# Reshaping a nanobody against CV_3559

The target is the UPF0225 protein CV_3559 from Chromobacterium violaceum: MKSKKQARAACPCGGGELAACCGRYLGPDASPAPTAQALMRSRYSAYALGLEDYLLATWHPSTRPEALHLDEDAGVVKWIGLEVKRCEAGSERDAEGVVEFVARCKVGGKAERMHETSRFLREDGRWYYVSGLVA

The starting binder is a nanobody: EVQLVESGGGLVQPGGSLRLSCAASGRNLFFLAMAWYRQAPGKGRELVAGIAALGGTNYADSVKGRFTISRDNAKNTLYLQMNSLRPEDTAVYYCAASRENLLGEGSSNPEYWDYWGQGTLVTVSS

Here is the predicted structure of the unmutated complex.
């Protein structure tokens, strides 16, 4: 039942209804995110929704962690907002992309703000998260 | 600024266990890539285990299955649980943090870590 409820819910990324926004990329048989920004937004939504497999699958192999352990952060970290600040390249035909964003969450009940500039690579028709610099 | 203070080192017999702690201040460690390094006498610093910003872990082959990196976000503290200790694990252990998420190939290079603690000595001897 969670997938049907999540499809009607607001997208965590702020882009409207989940099914019409990041949900287009998050499910089984979903299309890959077509741009670096779309991937970044969908990864934010995946963190908010606890979708570990999606995060690992969209992480570039050169920087992918061995395990992510999202369930250990459950109940401690709650994602509450996302603002994309800028994008450099990252279109459907580009090989590289940069997305700068601010994500907001609560950690142990305390409001926190993460300002990150993230790098993405497009390989074999799919976008991957490579790394980020947190300001 | 980020400040890192390690504790929990000591003398332990082979086969024993220790838990190292690294108290962080200045930033929430959840948003930092963090790592444990160690340095044996006369040797360079080597990566032991890393945890990416927002989660994710890697381990050096020499410690896989014996050591576990973890964190308590509410206490802003990084941990290293060390089990089945061997004399070759004897070293000063350092906590490190970076604003960059460098797990994978880049995270073994100590020059990429922005912040370091002062170290805690672990001695494993019979």
């Amino acid at each position: 039942m969670k997938s049907k409820k999540q499809a009607r819910a607001a997208c965590p990324c702020g882009g409207g209804e989940l099914a019409a926004c990041c949900g287009r990329y998050l499910g089984p048989d979903a299309s890959p995110a077509p741009t670096a920004q779309a991937l970044m937004r969908s990864r934010y939504s995946a963190y908010a929704l606890g979708l570990e497999d999606y995060l690992l699958a969209t992480w570039h192999p050169s920087t992918r962690p061995e395990a992510l352990h999202l369930d250990e952060d459950a109940g401690v970290v709650k994602w509450i907002g996302l603002e994309v600040k800028r994008c450099e390249a990252g279109s459907e035909r580009d090989a590289e992309g940069v997305v700068e964003f601010v994500a907001r969450c609560k950690v142990g009940g305390k409001a926190e703000r993460m300002h990150e500039t993230s790098r993405f690579l497009r390989e074999d028709g799919r976008w991957y998260y490579v790394s980020g610099l947190v300001a | 600024e980020v400040q890192l203070v390690e504790s929990g080192g000591g003398l332990v017999q082979p086969g024993g266990s220790l838990r190292l702690s690294c108290a962080a201040s200045g930033r929430n460690l959840f948003f930092l890539a963090m790592a444990w390094y160690r340095q044996a006498p006369g040797k360079g610093r080597e990566l032991v285990a890393g945890i990416a910003a927002l989660g994710g872990t890697n381990y050096a082959d020499s410690v896989k299955g014996r050591f576990t990196i973890s964190r308590d976000n509410a206490k802003n503290t990084l941990y290293l649980q060390m089990n089945s200790l061997r004399p070759e694990d004897t070293a000063v252990y350092y906590c490190a943090a970076s604003r960059e998420n460098l797990l994978g190939e880049g995270s073994s290079n100590p020059e990429y870590w922005d912040y370091w603690g002062q170290g805690t000595l672990v001695t494993v001897s019979s």

The site includes a target loop running from S62 to H69, helix residues such as Y47 and D73, and strands that mix hydrophobic side chains (W79, V107, M114, V134) with acidic ones (E112, E116). All structures and binding effects here come from computation, not from measurement.

Numbering is sequential along each chain, with no antibody scheme, and residues are the binder's unless labelled as the target's. Each variant is made from and compared with the reference, the best design so far.

## G106→R

This CDR3 replacement ranks better and becomes the reference. The starting nanobody cannot be placed reliably on the target, whereas the variant settles with R106 against target T63. Arginine may help by offering a long packing surface, or by making the loop less flexible.

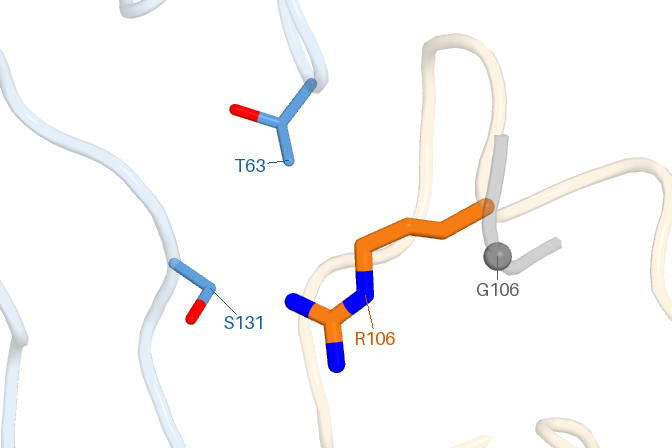
G106→R near target T63 and S131, with the old residue gray, the new one orange and the target's residues blue. Dashes in these pictures mark polar contacts in a single prediction; the text follows the consensus of the predictions, so the two can differ.

## G55→W and N101→F

The pair is predicted to be probably harmful and is not kept. In CDR2, G55 only grazes target L68, while W55 rests on target H69. In CDR3, F101 keeps the backbone hydrogen bond to target G132 and adds packing, but cannot make asparagine's hydrogen bond to target Y129. N58 and Y59 also lose their bonds to target E66, so the added bulk may not repay the polar losses.

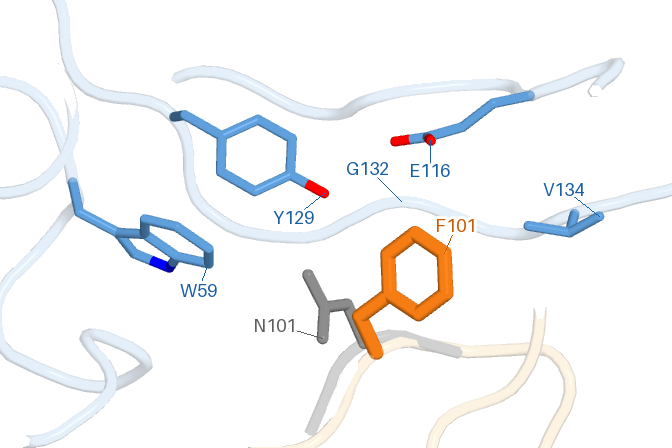
N101→F among target E116, Y129, G132 and V134.

## R106→S

Computed binding probably goes down, so arginine stays. Serine, apparently too short to reach target T63, finds no lasting contact. Nearby, L103 leaves target P65 and E105 loses its backbone bond to target S62, suggesting that R106 steadies this stretch of CDR3.

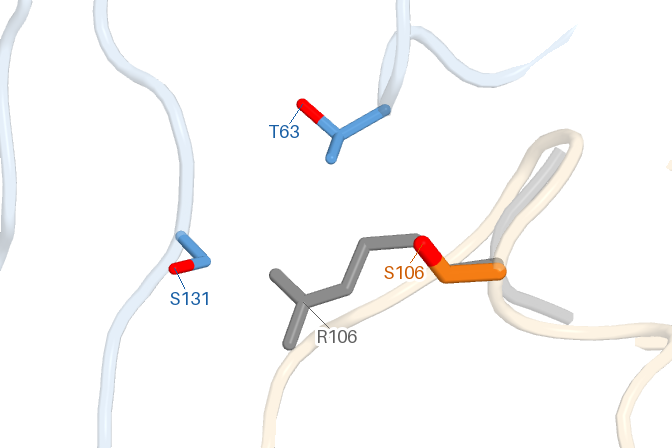
R106→S beside target T63 and S131.

## G55→L

This variant is predicted to bind more weakly. Leucine trades glycine's faint touch on target L68 for packing against target D73, and F31 gains contact with target R113. As in the W55 variant, however, N58 and Y59 lose their hydrogen bonds to target E66. A bulky residue here may disturb the shape of CDR2.

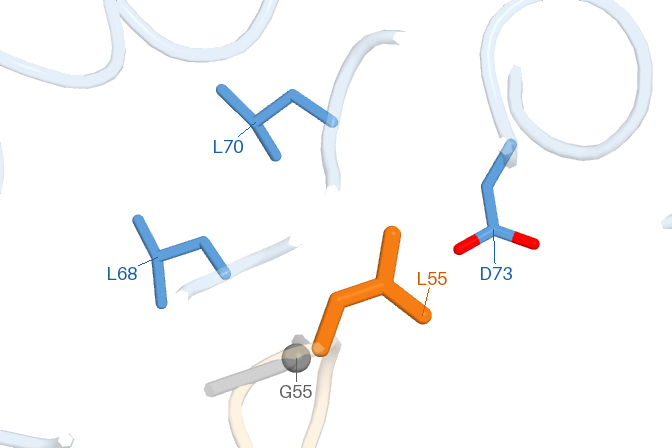
G55→L with target L68, L70 and D73.

## L54→F and N58→H

Together these CDR2 replacements rank worse. F54 meets the same target residues as leucine: Y47, W79 and M114. N58 packs against target P65 and E66 and bonds to the latter's backbone, but H58 hardly reaches that glutamate. Contacts shift elsewhere too, with some gains but with hydrogen bonds lost from R27, N28 and Y59. Neither replacement can be blamed alone.

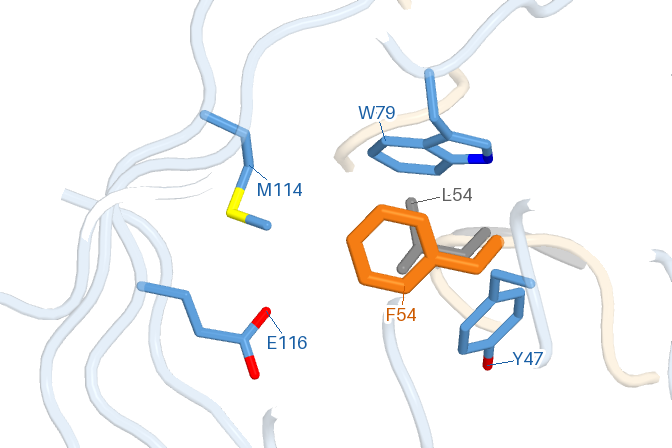
L54→F among target Y47, W79, M114 and E116.

## T57→F and N58→H

Computed binding is about unchanged, and the reference stands. Like threonine, F57 makes backbone hydrogen bonds with target E66 and A67, and its ring adds packing on target H69. That gain may offset H58, which again gives up asparagine's hold on the target loop.

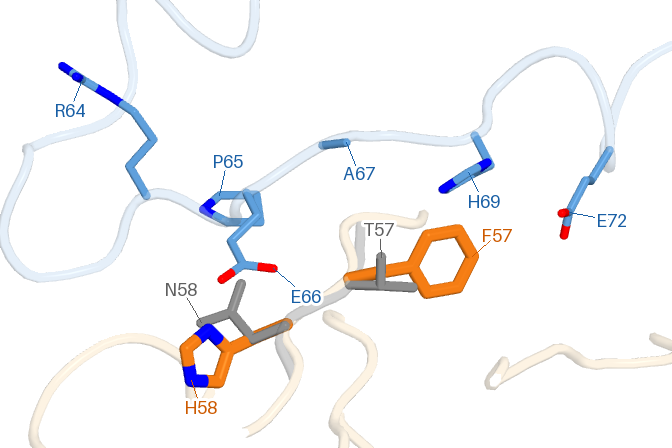
T57→F and N58→H along target P65, E66, A67 and H69.

## A53→K and L103→A

This variant is predicted to bind far more tightly, and both replacements join R106 in the reference. In CDR2, A53 has no stable partner. K53 lies against target M114 and V134, forms a salt bridge with target E116 and hydrogen-bonds to the backbone of target G132. Lysine suits this mixed surface because its greasy stem ends in a positive charge.

In CDR3, A103 still rests on target P65, as leucine does. Elsewhere R99 gains packing on target V134, while N58 loses its hydrogen bond. The contacts point to lysine as the likelier source of the gain, but neither replacement is tested alone.

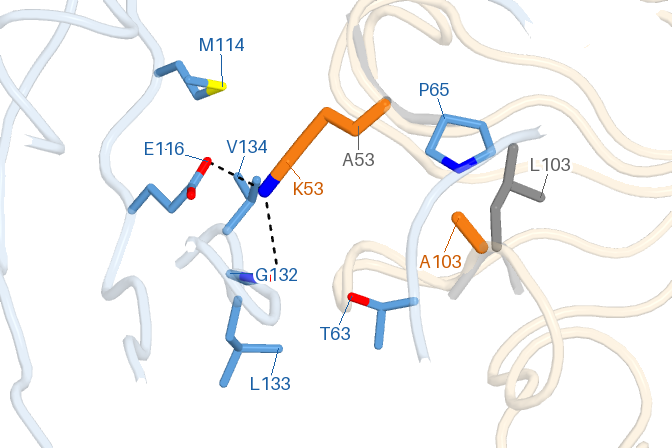
A53→K and L103→A with target P65, M114, E116, G132 and V134.

## F30→R

This CDR1 replacement ranks slightly worse. F30 sits on a hydrophobic patch formed by target V77, W79 and V107. Arginine keeps both valines and adds a salt bridge to target D73, but loses the tryptophan, while F31, K53 and L54 also shed contacts. The new charge pair seems not quite to make up for the aromatic ring.

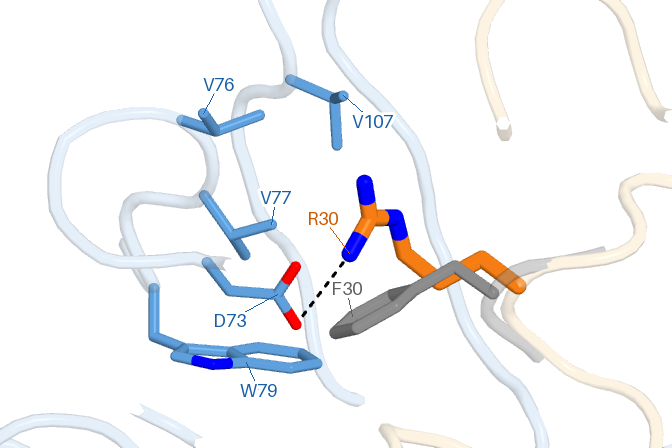
F30→R near target D73, V77, W79 and V107.

## E100→D

Computed binding goes down sharply. In CDR3, E100 hydrogen-bonds to target S131, whereas aspartate, one carbon shorter, packs against target L133 instead. R27, N28 and K53 lose hydrogen bonds as well, though F31 and N101 gain packing. Since the charge is unchanged, reach is probably what matters.

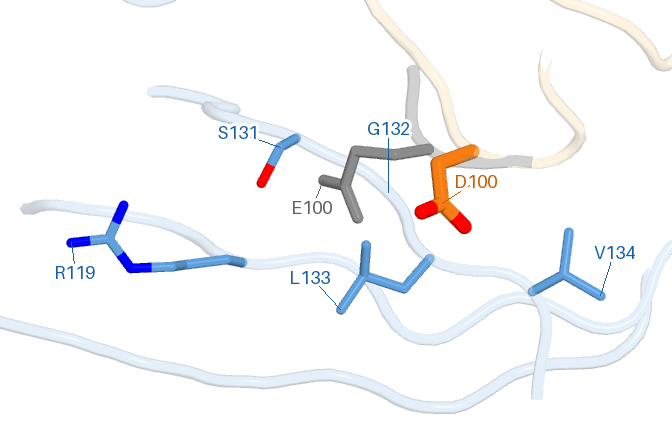
E100→D beside target R119, S131 and L133.

## A103→N

Asparagine here is predicted to destabilize the complex greatly. It keeps alanine's contact with target P65 and even adds a hydrogen bond to the backbone of target T63, so local contacts do not explain the result. The cost may lie in CDR2, where K53 and L54 lose packing and T57 loses its backbone bond to target E66.

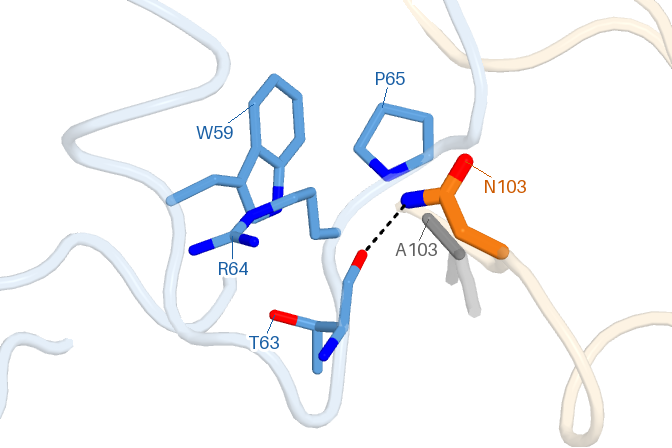
A103→N near target W59, T63, R64 and P65.

## F30→N and R99→W

The pair ranks far worse, and the nanobody no longer has a dependable modelled position. In the reference, F30 covers its hydrophobic patch, while R99 in CDR3 lies along target L133 and V134 and hydrogen-bonds to the valine's backbone. A small polar residue at 30 or a bulky ring at 99 could each undo an anchor, but their effects cannot be separated.

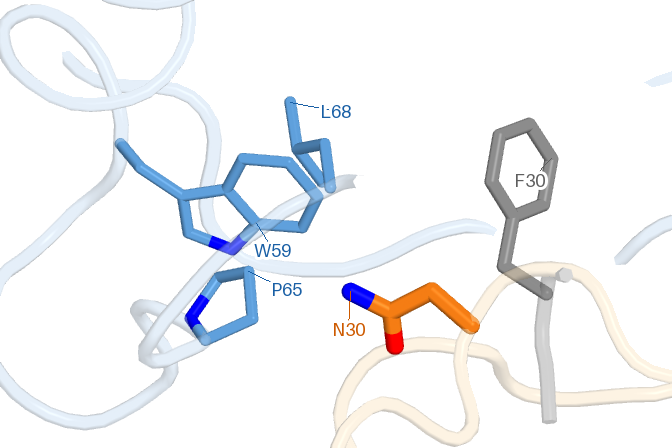
F30→N, with the old binder laid onto the new pose and target W59, P65 and L68 drawn.

## R106→I

Isoleucine is predicted to be harmful. Like arginine, it packs against target T63, so that contact alone does not explain the preference. Farther away, T57 gains a hydrogen bond but R99 loses its packing on target V134, hinting that arginine's length or charge helps seat CDR3.

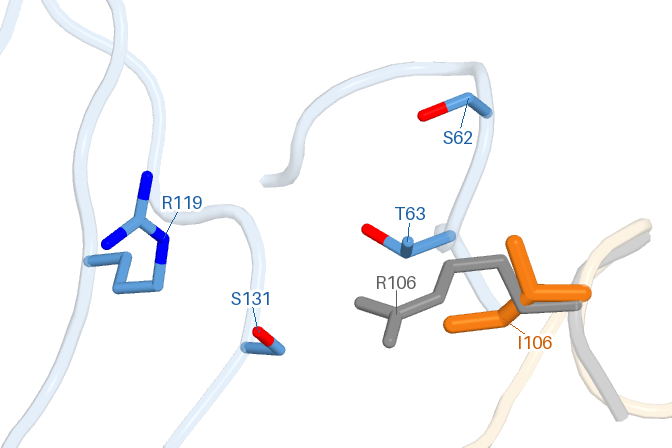
R106→I with target S62, T63, R119 and S131.

## R106→G

Restoring the original glycine ranks worse. It gives up target T63 and merely brushes target S62, and R99 again loses its packing on target V134. Arginine evidently still contributes with K53 and A103 present.

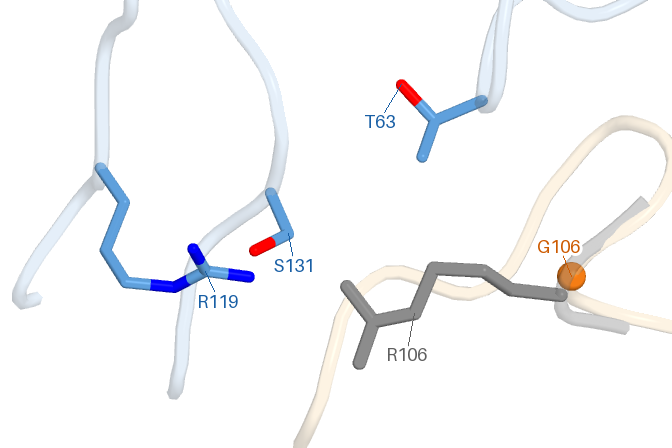
R106→G near target T63, R119 and S131.

## N58→D

This replacement is predicted to stabilize the complex and is carried forward. In the reference, N58 only packs against target E66. D58 rests on target P65 and restores the hydrogen bond to the backbone of target E66, although L54 loses contact with target M114 and Y59 loses a hydrogen bond. Placing an acid near a glutamate looks unfavorable, but a carboxylate is a good acceptor for a backbone NH, which may outweigh the repulsion.

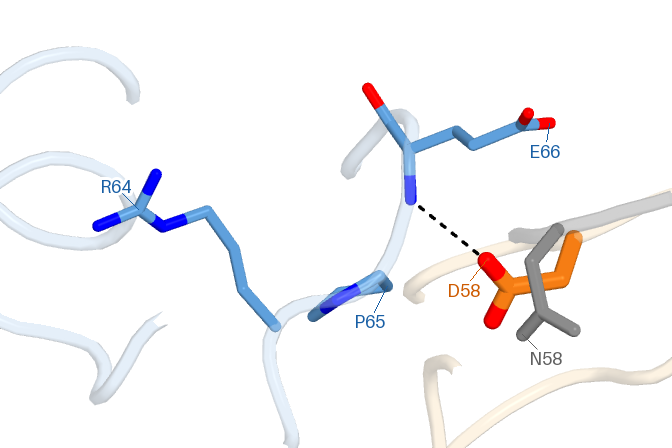
N58→D beside target R64, P65 and E66.

## A53→K, N58→D, L103→A and G106→R together

The best design carries these four replacements and ranks far better than the start, with a confidently predicted interface.

Its sequence is: EVQLVESGGGLVQPGGSLRLSCAASGRNLFFLAMAWYRQAPGKGRELVAGIAKLGGTDYADSVKGRFTISRDNAKNTLYLQMNSLRPEDTAVYYCAASRENLAGERSSNPEYWDYWGQGTLVTVSS

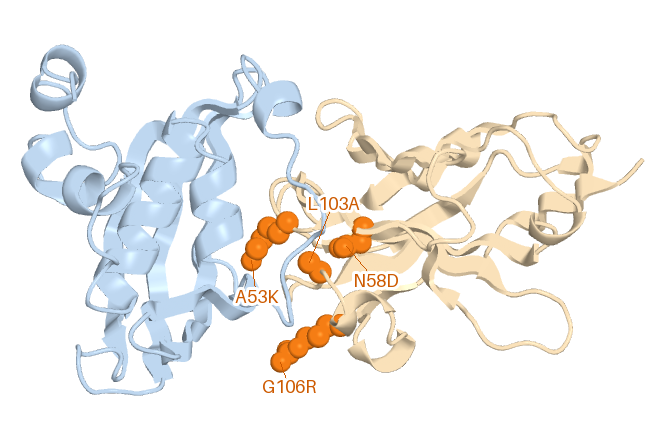
The whole complex, with the target pale blue, the binder pale orange and the side chains that differ from the start as orange spheres.

## What this target wants from a binder

On the target's strands, the predictions favor hydrophobic packing: F30 on target V77 and V107, F31 on target C105 and M114, and L54 on target W79 and the neighboring helix residue Y47. Beside these, they favor a long, positive side chain at 53 that pairs with target E116.

Near the target's C terminus, the modelled interface relies on hydrogen bonds from R99, E100 and N101, with glutamate's full length preferred at 100. Along the target's S62–H69 loop, it uses backbone pairing at 57, a compact hydrogen-bond acceptor at 58, a nonpolar residue such as alanine at 103, and arginine at 106. Framework residues K64 and R71 add salt bridges to target E66 and D73, respectively.

The predictions argue against bulk at 55, polar residues in place of the ring at 30, a shorter acid at 100 and asparagine at 103. They also caution against judging a replacement by its own new contacts, since several variants gain one locally while losing others across the interface.